# Substitutions in a minibinder against a bacterial nucleotidyltransferase domain-containing protein

Target sequence: MYSGVRFREHGNDKGNPLMAQRNENVIKIVRQFLDEIQKSYKIELAFLYGSYAKGASNEWSDIDIAIVSPDFSDDLLKERLILTKLAIPIDDRIEPKPFNKESFNPNDPLVYEITQNGLPLI

Starting minibinder, 89 residues: MNNEELFKVLKEEQEDLPGIISLYKLQWKLVDMLIEVEKDKKSPEYHFLKGKIEYLNSILNPLQSERRGVRKQIVEVQERMEEEKRAQQ

Predicted starting complex, target first:
């Protein structure tokens, strides 16, 4: 929205008021989603990861959320689809990634990345 | 094509969201049915439902990726239209 900033590819995006408001809106969206999940699942851990956690996001970036629950079965596609059903009415950029105790394994490079660089939400 | 015309085309493509939601609703019904039979993972019903769910997932994943791309283009075109209006003052 600031015309001077918009045609500089390497401008100061981190201080941009539009980026700050976008991040606040994403956090509200994520809290709403987690509140909905908690109606049916015990959430032990949750992280925002990917582009939003790295500060490399734009308005159309996926909102990657890792959710760790003992209530998720090993059929993680099924569990992801159940979570997606809850996510789409809230915001269709939400990409939920369910984990259970066995799959939230620090030997998994993605789990290592989430725990080291993700934003804890619970 | 100018930016106003491109915006119209992209908004028409975005209107495919209800069709994507209909495919998700079908997939969610199949998941509900899977839950009813998943105690017997050797049954033909279980395998049939898993196959249909995985097939729909293979259709839906690229459709969601395409729709996210259209959403990105809409925002980019809107920004250019706003810049053009300011440049004409």

The site on this nucleotidyltransferase domain-containing protein has two main parts. One is a helical face where target Leu81, Ile82 and Ile88 lie among charged side chains, covered by binder helix 2. The other is a loop carrying target Trp60 and Asp62, met by binder helix 3.

Nothing here has been made or tested in a laboratory; all structures and outcomes are computed. Each round alters the best design so far, called the template. Residues belong to the binder unless identified as the target's.

## Trp28→Phe

Is Trp28→Phe likely to hurt the interaction with the target?

No, it is predicted to help greatly, and the variant becomes the template. In helix 2, Trp28 lies against target Lys85 and Ile88 and hydrogen-bonds to the backbone of target Leu81. Phenylalanine gives up that bond but nestles among target Leu81, Thr84, Lys85 and Ile88. The smaller ring probably fits their nonpolar surfaces well enough to outweigh the loss.

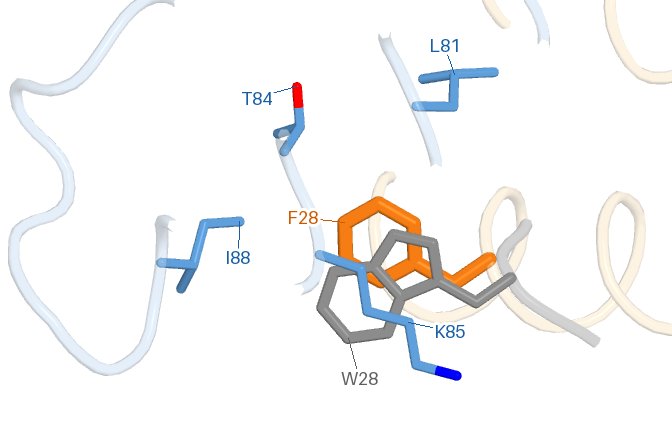
Trp28→Phe, with the old side chain gray, the new one orange, and target Leu81, Thr84, Lys85 and Ile88 blue. Dashes in these pictures mark polar contacts in a single prediction; only those that persist from model to model count as bonds in the text.

## Leu34→Glu/Arg67→Met

Is the binder worse than the template after Leu34→Glu/Arg67→Met?

Yes, predicted binding is far worse, with no reliable placement on the target. Leu34 in helix 2 rests against target Lys78, and Arg67 in helix 3 forms a salt bridge with target Glu95. Methionine cannot keep that bridge, and glutamate offers less nonpolar surface than leucine, so either substitution could be responsible.

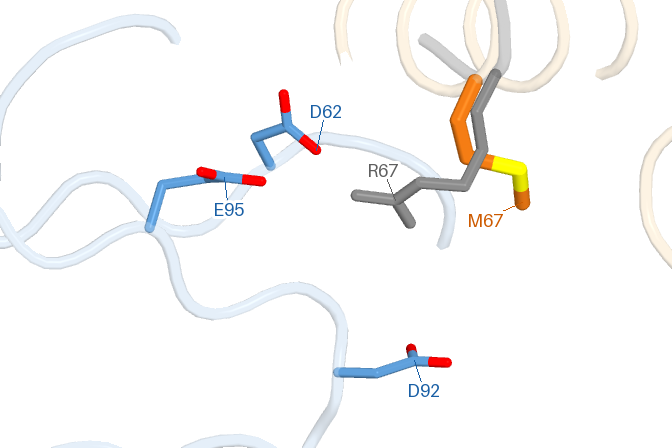
Arg67→Met overlaid near target Asp62, Asp92 and Glu95.

## Tyr24→Lys/Glu38→Val/Glu54→Asp

After Tyr24→Lys/Glu38→Val/Glu54→Asp, does binding go down?

Yes, it is expected to fall sharply, and no convincing complex emerges. Tyr24 in helix 2 covers target Leu81, Thr84 and Ile88, a patch that probably suits a ring better than a charge. Valine also removes the salt bridge from loop residue Glu38 to target Lys78. Glu54 in helix 3 only grazes target Leu77, so it has less contact to lose.

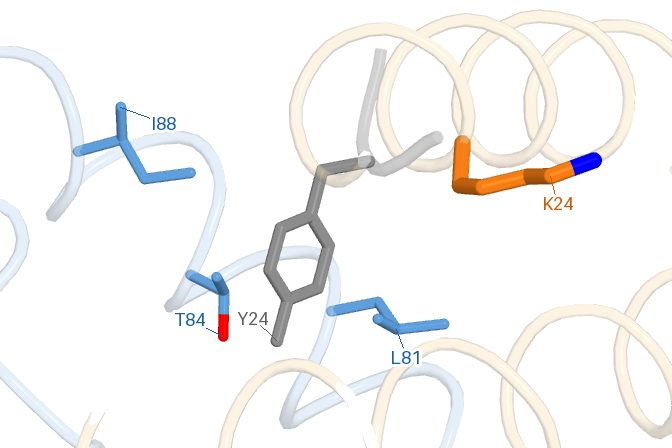
Tyr24→Lys overlaid beside target Leu81, Thr84 and Ile88.

## Ile53→Val/Glu54→Val/Asn57→Gln

Is it true that the Ile53→Val/Glu54→Val/Asn57→Gln variant binds more poorly than the template?

Yes, much more poorly in the prediction, and it sits differently. In the template, all three helix 3 residues touch target Leu77, Glu54 only faintly, and Asn57 hydrogen-bonds to target Arg80. Afterward neither valine holds a contact, and Gln57 merely brushes target Trp60. Adjacent valines may also unsettle the helix, because they branch close to the backbone.

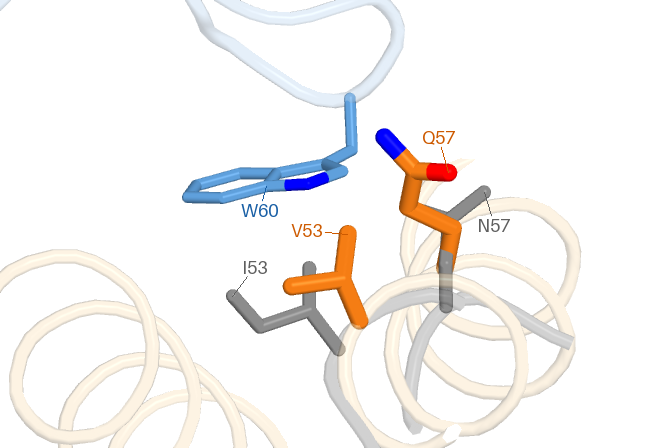
Asn57→Gln and Ile53→Val overlaid, with target Trp60.

## Phe28→Leu/Leu34→Asp

True or false: does Phe28→Leu/Leu34→Asp weaken the binder?

True, modelled binding is far weaker, and the binder's position becomes uncertain. Leucine may fill the space among target Leu81, Thr84, Lys85 and Ile88 less well than a flat ring. Aspartate, short and poorly suited to helices, may not replace the packing of Leu34 on target Lys78 despite its complementary charge.

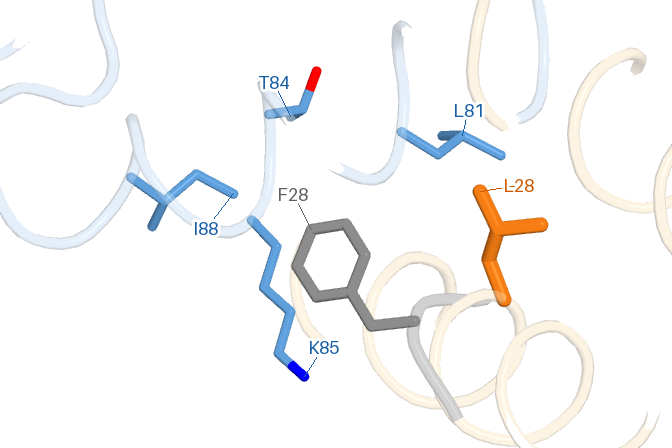
Phe28→Leu overlaid among target Leu81, Thr84, Lys85 and Ile88.

## Gln14→Tyr/Val75→Met

What is the expected outcome of Gln14→Tyr/Val75→Met?

Predicted binding improves, and both substitutions enter the template. Position 14 in helix 1 stays against target Trp60, now offering an aromatic ring. In helix 3, Met75 keeps valine's contact with target Asn58 but loses target Trp60.

Elsewhere, Arg67 gains a salt bridge to target Asp92 and Arg71 a hydrogen bond to the backbone of target Trp60, while Ile21, Tyr24 and Gln64 lose contacts with target Ile88, Leu81 and Glu95, respectively. Ring-to-ring packing is a plausible benefit, but neither substitution is isolated.

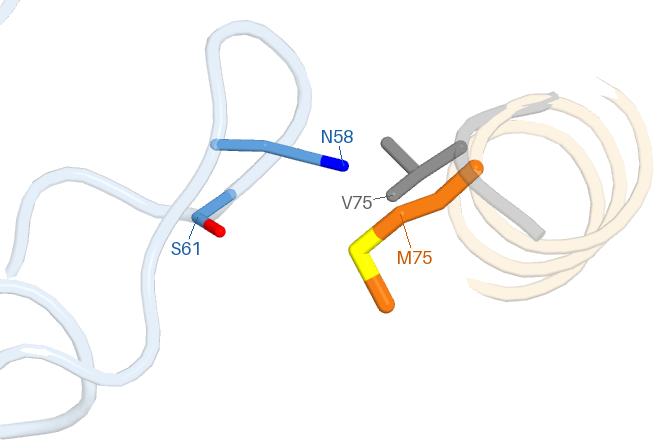
Val75→Met overlaid beside target Asn58 and Ser61.

## Asn2→Thr/Lys50→Arg/Ile74→Ala

Is Asn2→Thr/Lys50→Arg/Ile74→Ala likely to harm the interaction?

Yes, it is predicted to weaken it. Position 2, near the chain's start, makes no lasting contact either way, and Arg50 in helix 3 preserves lysine's salt bridge to target Asp75. Further along that helix, alanine loses the hold of Ile74 on target Trp60, and Val31 also leaves target Ile82. Lost nonpolar packing seems the likeliest cause.

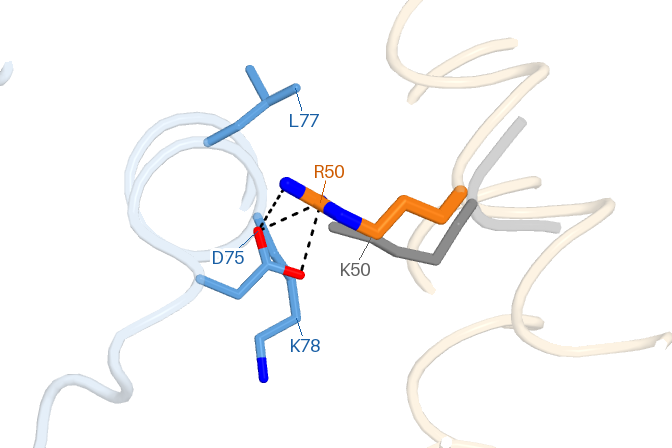
Lys50→Arg with target Asp75, Leu77 and Lys78.

## Pro18→Met/Arg68→Asn/Gln78→Ile

Does Pro18→Met/Arg68→Asn/Gln78→Ile leave a worse binder than the template?

Yes, a far worse one by prediction, with no dependable bound arrangement. Loop residue Pro18 has no regular target partner, but the two helix 3 residues do. Arg68 lies against target Asp62 and pairs with target Glu95, while Gln78 hydrogen-bonds to target Trp60. Asparagine lacks the charge and isoleucine the polar group, which may explain the drop.

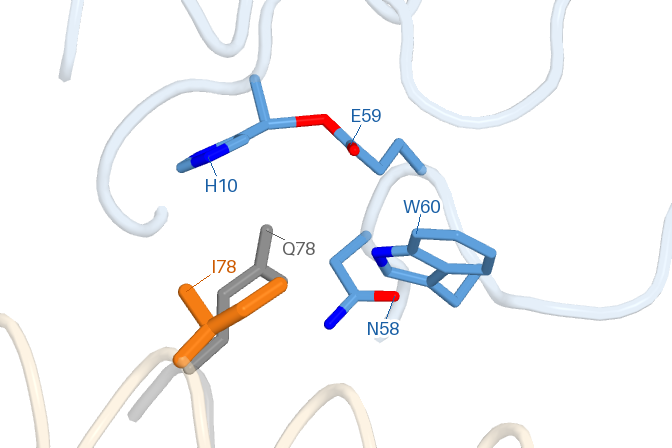
Gln78→Ile overlaid near target His10, Asn58, Glu59 and Trp60.

## Lys11→Glu/Glu54→Arg

Does binding drop after Lys11→Glu/Glu54→Arg?

No, computed binding stays about level, and the template is kept. In helix 1, Glu11 meets target Trp60 more fully than lysine does, and Met75 also reaches that ring. Position 54 skims target Leu77 with either charge. Neither position forms a salt bridge to the target, perhaps explaining why the charge reversals are tolerated.

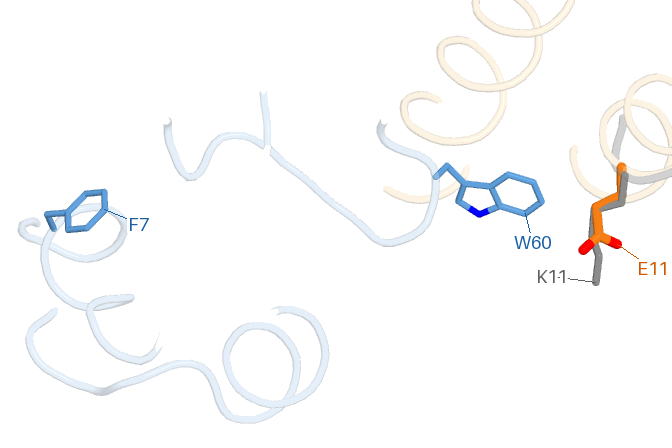
Lys11→Glu with target Phe7 and Trp60.

## Leu26→Ala/Met75→Val

Would a colleague be justified in thinking that Leu26→Ala/Met75→Val binds more poorly than the template?

Yes, predicted binding is poorer, and the binder docks differently. Position 75 moves from target Asn58 to target Lys85 and Ile88. Position 26 in helix 2 has no consistent target contact before or after. Leu26 might support the binder's own fold, but the contacts do not establish a cause.

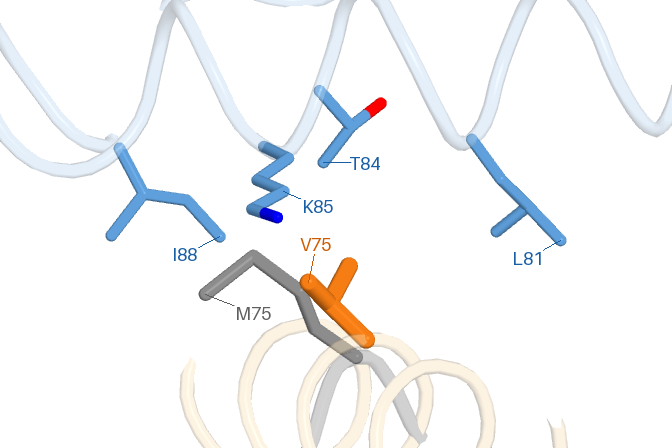
Met75→Val overlaid near target Leu81, Thr84, Lys85 and Ile88.

## Ile74→Ala

Is it true or false that Ile74→Ala alone makes a weaker binder?

True, it is modelled as weaker. Alanine falls short of target Trp60, and Tyr14 loses that ring too, although Met75 gains it. Tyr24 also slips from target Thr84. This round suggests that isoleucine's nonpolar bulk helps seat the binder around the target's tryptophan.

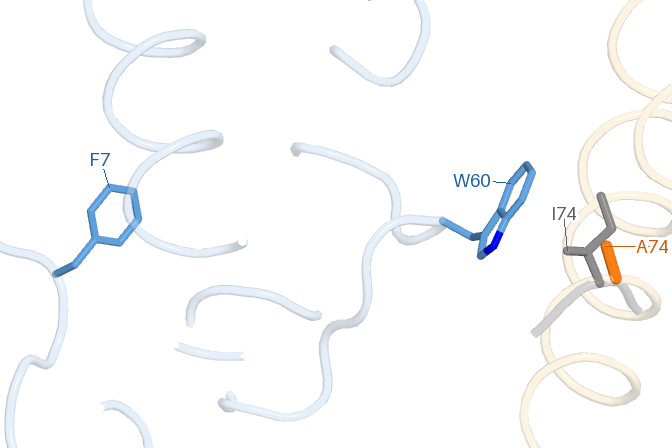
Ile74→Ala with target Phe7 and Trp60.

## Glu15→Asp/Glu38→His/Ile53→Ala

What should be expected from Glu15→Asp/Glu38→His/Ile53→Ala?

Predicted binding is greatly diminished, and no trustworthy docking is found. Glu15 in helix 1 has no stable target contact, and Ile53 only brushes target Leu77 and Leu81. The clearest casualty is probably the salt bridge from Glu38 to target Lys78, which histidine cannot reproduce, though shrinking Ile53 could also matter.

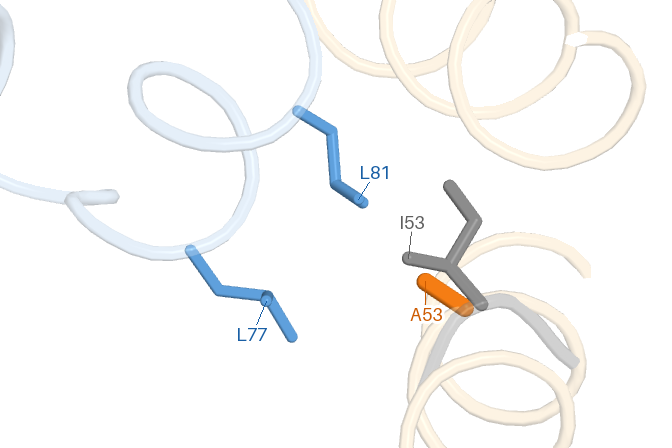
Ile53→Ala overlaid beside target Leu77 and Leu81.

## Asn57→Glu/Met75→Val/Glu79→Phe

Is the interaction likely to suffer from Asn57→Glu/Met75→Val/Glu79→Phe?

No, it is predicted to improve, and all three helix 3 substitutions join the template. Glu57 stays against target Leu77 and turns the hydrogen bond with target Arg80 into a salt bridge. Val75 fits against target Asn58, Trp60 and Ser61, with a backbone hydrogen bond to the first. Where Glu79 has no lasting contact, Phe79 lies across target Ala56, Ser57 and Asn58.

Phe28 also regains target Leu81, while Arg67 loses its bridge to target Asp92. Charge pairing and broader coverage of the loop may both contribute.

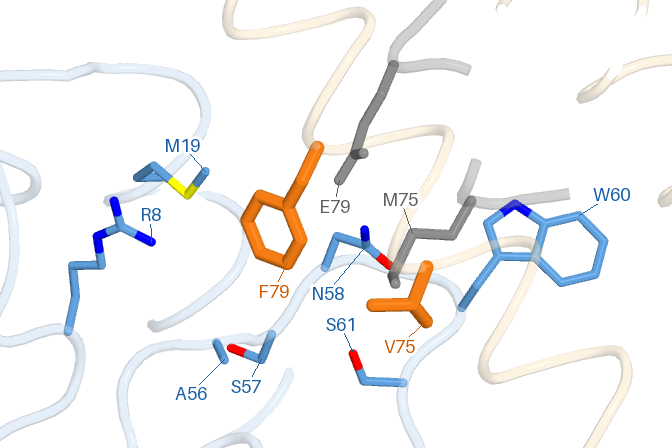
Met75→Val and Glu79→Phe with target residues including Ala56, Ser57, Asn58, Trp60 and Ser61.

## Lys50→Arg/Glu66→Lys/Ile74→Ala

Does the binder fall behind the template after Lys50→Arg/Glu66→Lys/Ile74→Ala?

Yes, it is expected to bind worse. Arg50 still pairs with target Asp75, and position 66 in helix 3 holds no contact with either charge. Ala74 loses target Trp60, while Val75 loses its hydrogen bond to target Asn58 and its contact with target Ser61. A restored bridge from Arg67 to target Asp92 apparently does not compensate.

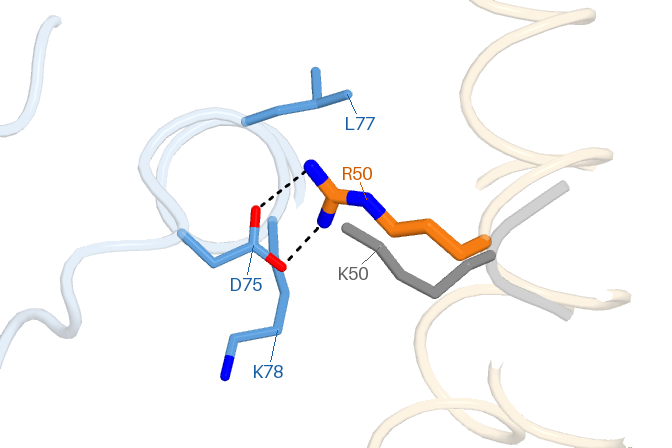
Lys50→Arg beside target Asp75, Leu77 and Lys78.

## Phe7→Met/Ile35→Val/Lys50→Arg

After Phe7→Met/Ile35→Val/Lys50→Arg, does binding decline?

Yes, computed binding goes down. In helix 1, methionine loses the light touch of binder Phe7 on target Trp60. In helix 2, Ile35 sits against target Ile82, whereas the shorter valine only grazes it and target Lys78. Arg50 keeps the bridge to target Asp75, but Val75 and Phe79 shed some loop contacts. Several small losses may add up.

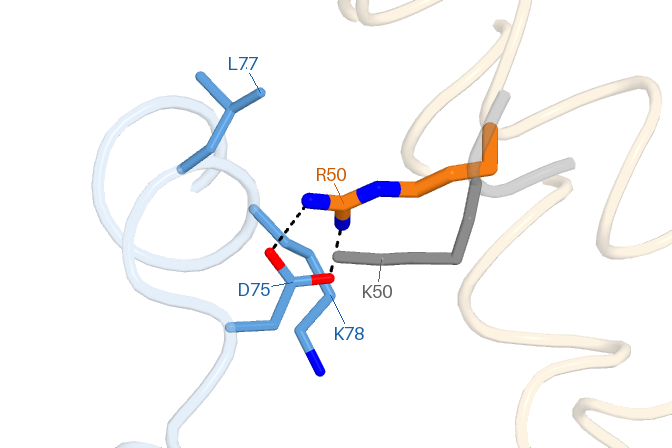
Lys50→Arg near target Asp75, Leu77 and Lys78.

## Phe28→Lys

Is it fair to suspect that Phe28→Lys binds more poorly than the template?

Yes, predicted binding is far poorer, with no well-defined complex. The ring of Phe28 is surrounded by target Leu81, Thr84, Lys85 and Ile88. Lysine would put a positive charge into that largely nonpolar patch, beside the target's own lysine, probably costing packing and adding repulsion.

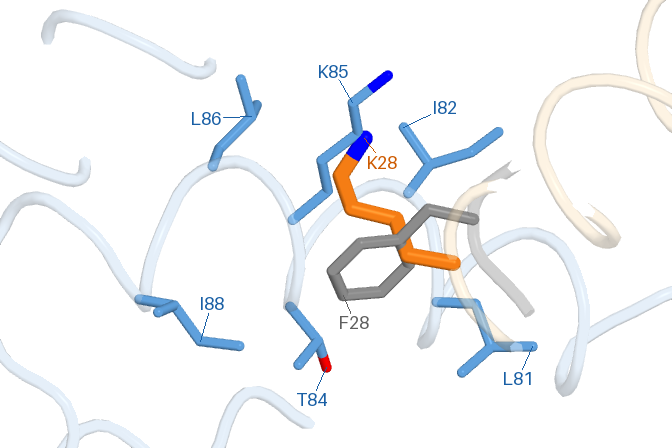
Phe28→Lys overlaid among target residues including Leu81, Thr84, Lys85 and Ile88.

## Ile74→Ala beside Val75

True or false: with Glu57, Val75 and Phe79 in place, does Ile74→Ala weaken binding?

True, the prediction is again weaker. This time alanine still meets target Trp60, and binder Phe7 and Arg71 close in on it. However, Tyr24 loses target Thr84 and Ile88, and Phe28 loses target Leu81. Isoleucine may help the binder engage both parts of the site at once.

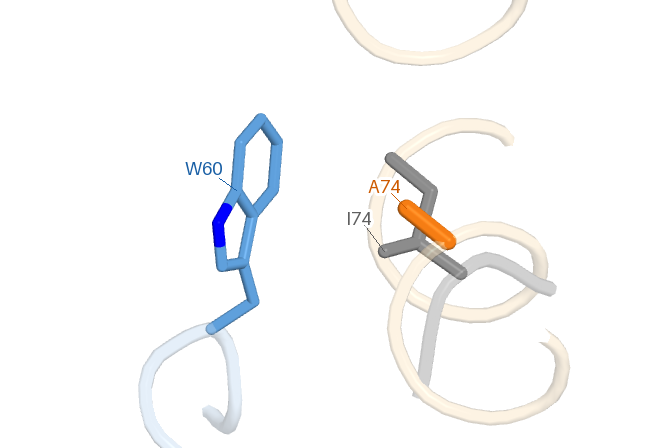
Ile74→Ala beside target Trp60.

## Val75→Ala

What is the likely effect of Val75→Ala?

Predicted binding is about unchanged, and the template keeps valine. Alanine only skims target Asn58 and Trp60, without the backbone hydrogen bond. Gln78 also loses target Asn58, and Phe79 loses target Ala56. The contacts do not explain why these losses cost so little.

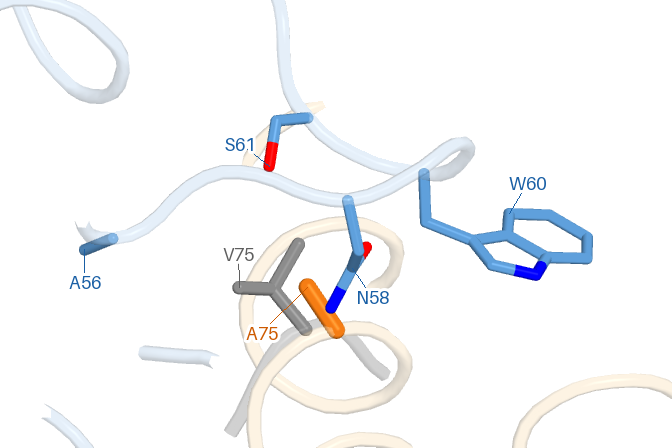
Val75→Ala with target Ala56, Asn58, Trp60 and Ser61.

## Tyr24→Phe/Phe79→Trp

Would Tyr24→Phe/Phe79→Trp be likely to hurt the interaction?

Yes, the predicted loss is large, so the template stands. Phe24 does not keep tyrosine's contacts with target Thr84 and Ile88. The bulkier Trp79 retains target Ala56 but loses target Ser57 and Asn58. Phe28 and Val75 also lose some packing. Aromatic residues appear not to be interchangeable at one or both positions.

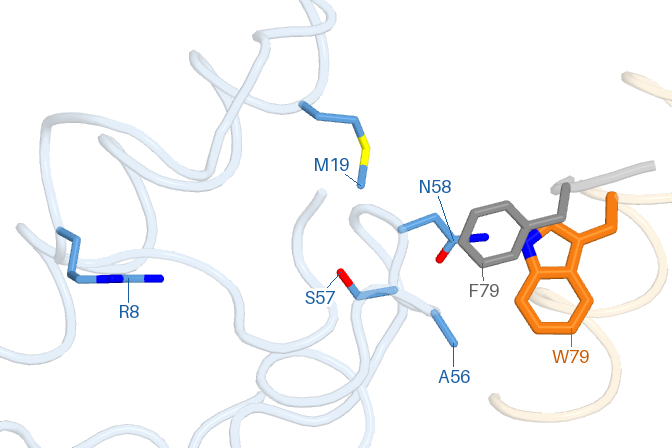
Phe79→Trp with target Arg8, Met19, Ala56, Ser57 and Asn58.

## Which design comes out best?

The template formed by Asn57→Glu/Met75→Val/Glu79→Phe is best, with a confidently modelled interface and far better predicted binding than the start. Overall it carries Gln14→Tyr/Trp28→Phe/Asn57→Glu/Glu79→Phe, position 75 having returned to valine.

Final sequence: MNNEELFKVLKEEYEDLPGIISLYKLQFKLVDMLIEVEKDKKSPEYHFLKGKIEYLESILNPLQSERRGVRKQIVEVQFRMEEEKRAQQ

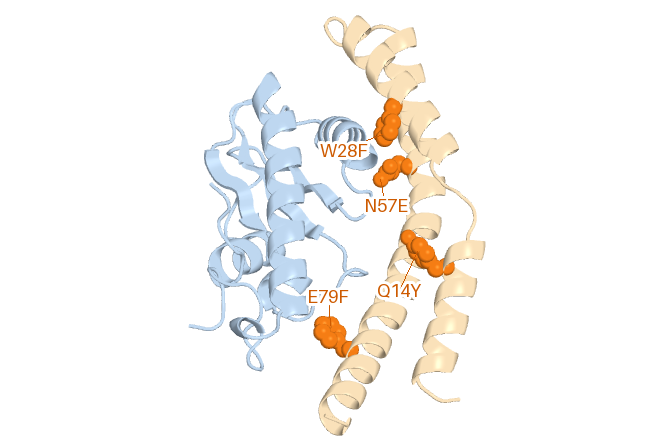
The final complex, with the target pale blue, the binder pale orange and side chains that differ from the start as orange spheres.

## What does this target want from a binder?

On the helical face, the predictions favor nonpolar cover for target Leu81, Ile82 and Ile88. The firmest evidence is at binder position 28, where phenylalanine far outperforms both tryptophan and lysine. Tyr24, Val31, Leu34 and Ile35 extend that cover. Around it, the favored design pairs opposite charges: Asp32 with target Lys85, Glu38 with target Lys78, Lys50 with target Asp75, Glu57 with target Arg80, and Arg68 with target Glu95. None of these pairs is tested alone.

At the loop, the predictions favor surrounding target Trp60, with isoleucine consistently preferred to alanine at position 74. Tyr14 on that ring and Phe79 across target Ala56 to Asn58 each arrive in a favorable combination, while Arg71 and Gln78 supply hydrogen bonds. Position 75 accepts valine, methionine or alanine, and positions 11 and 54 tolerate a joint charge reversal.

The predictions argue most directly against lysine at 28 and alanine at 74. With less certainty about individual causes, they also disfavor acids at 34, removing the charge at 38, 67 or 68, shrinking Ile35 or Ile53, replacing Tyr24 and enlarging Phe79.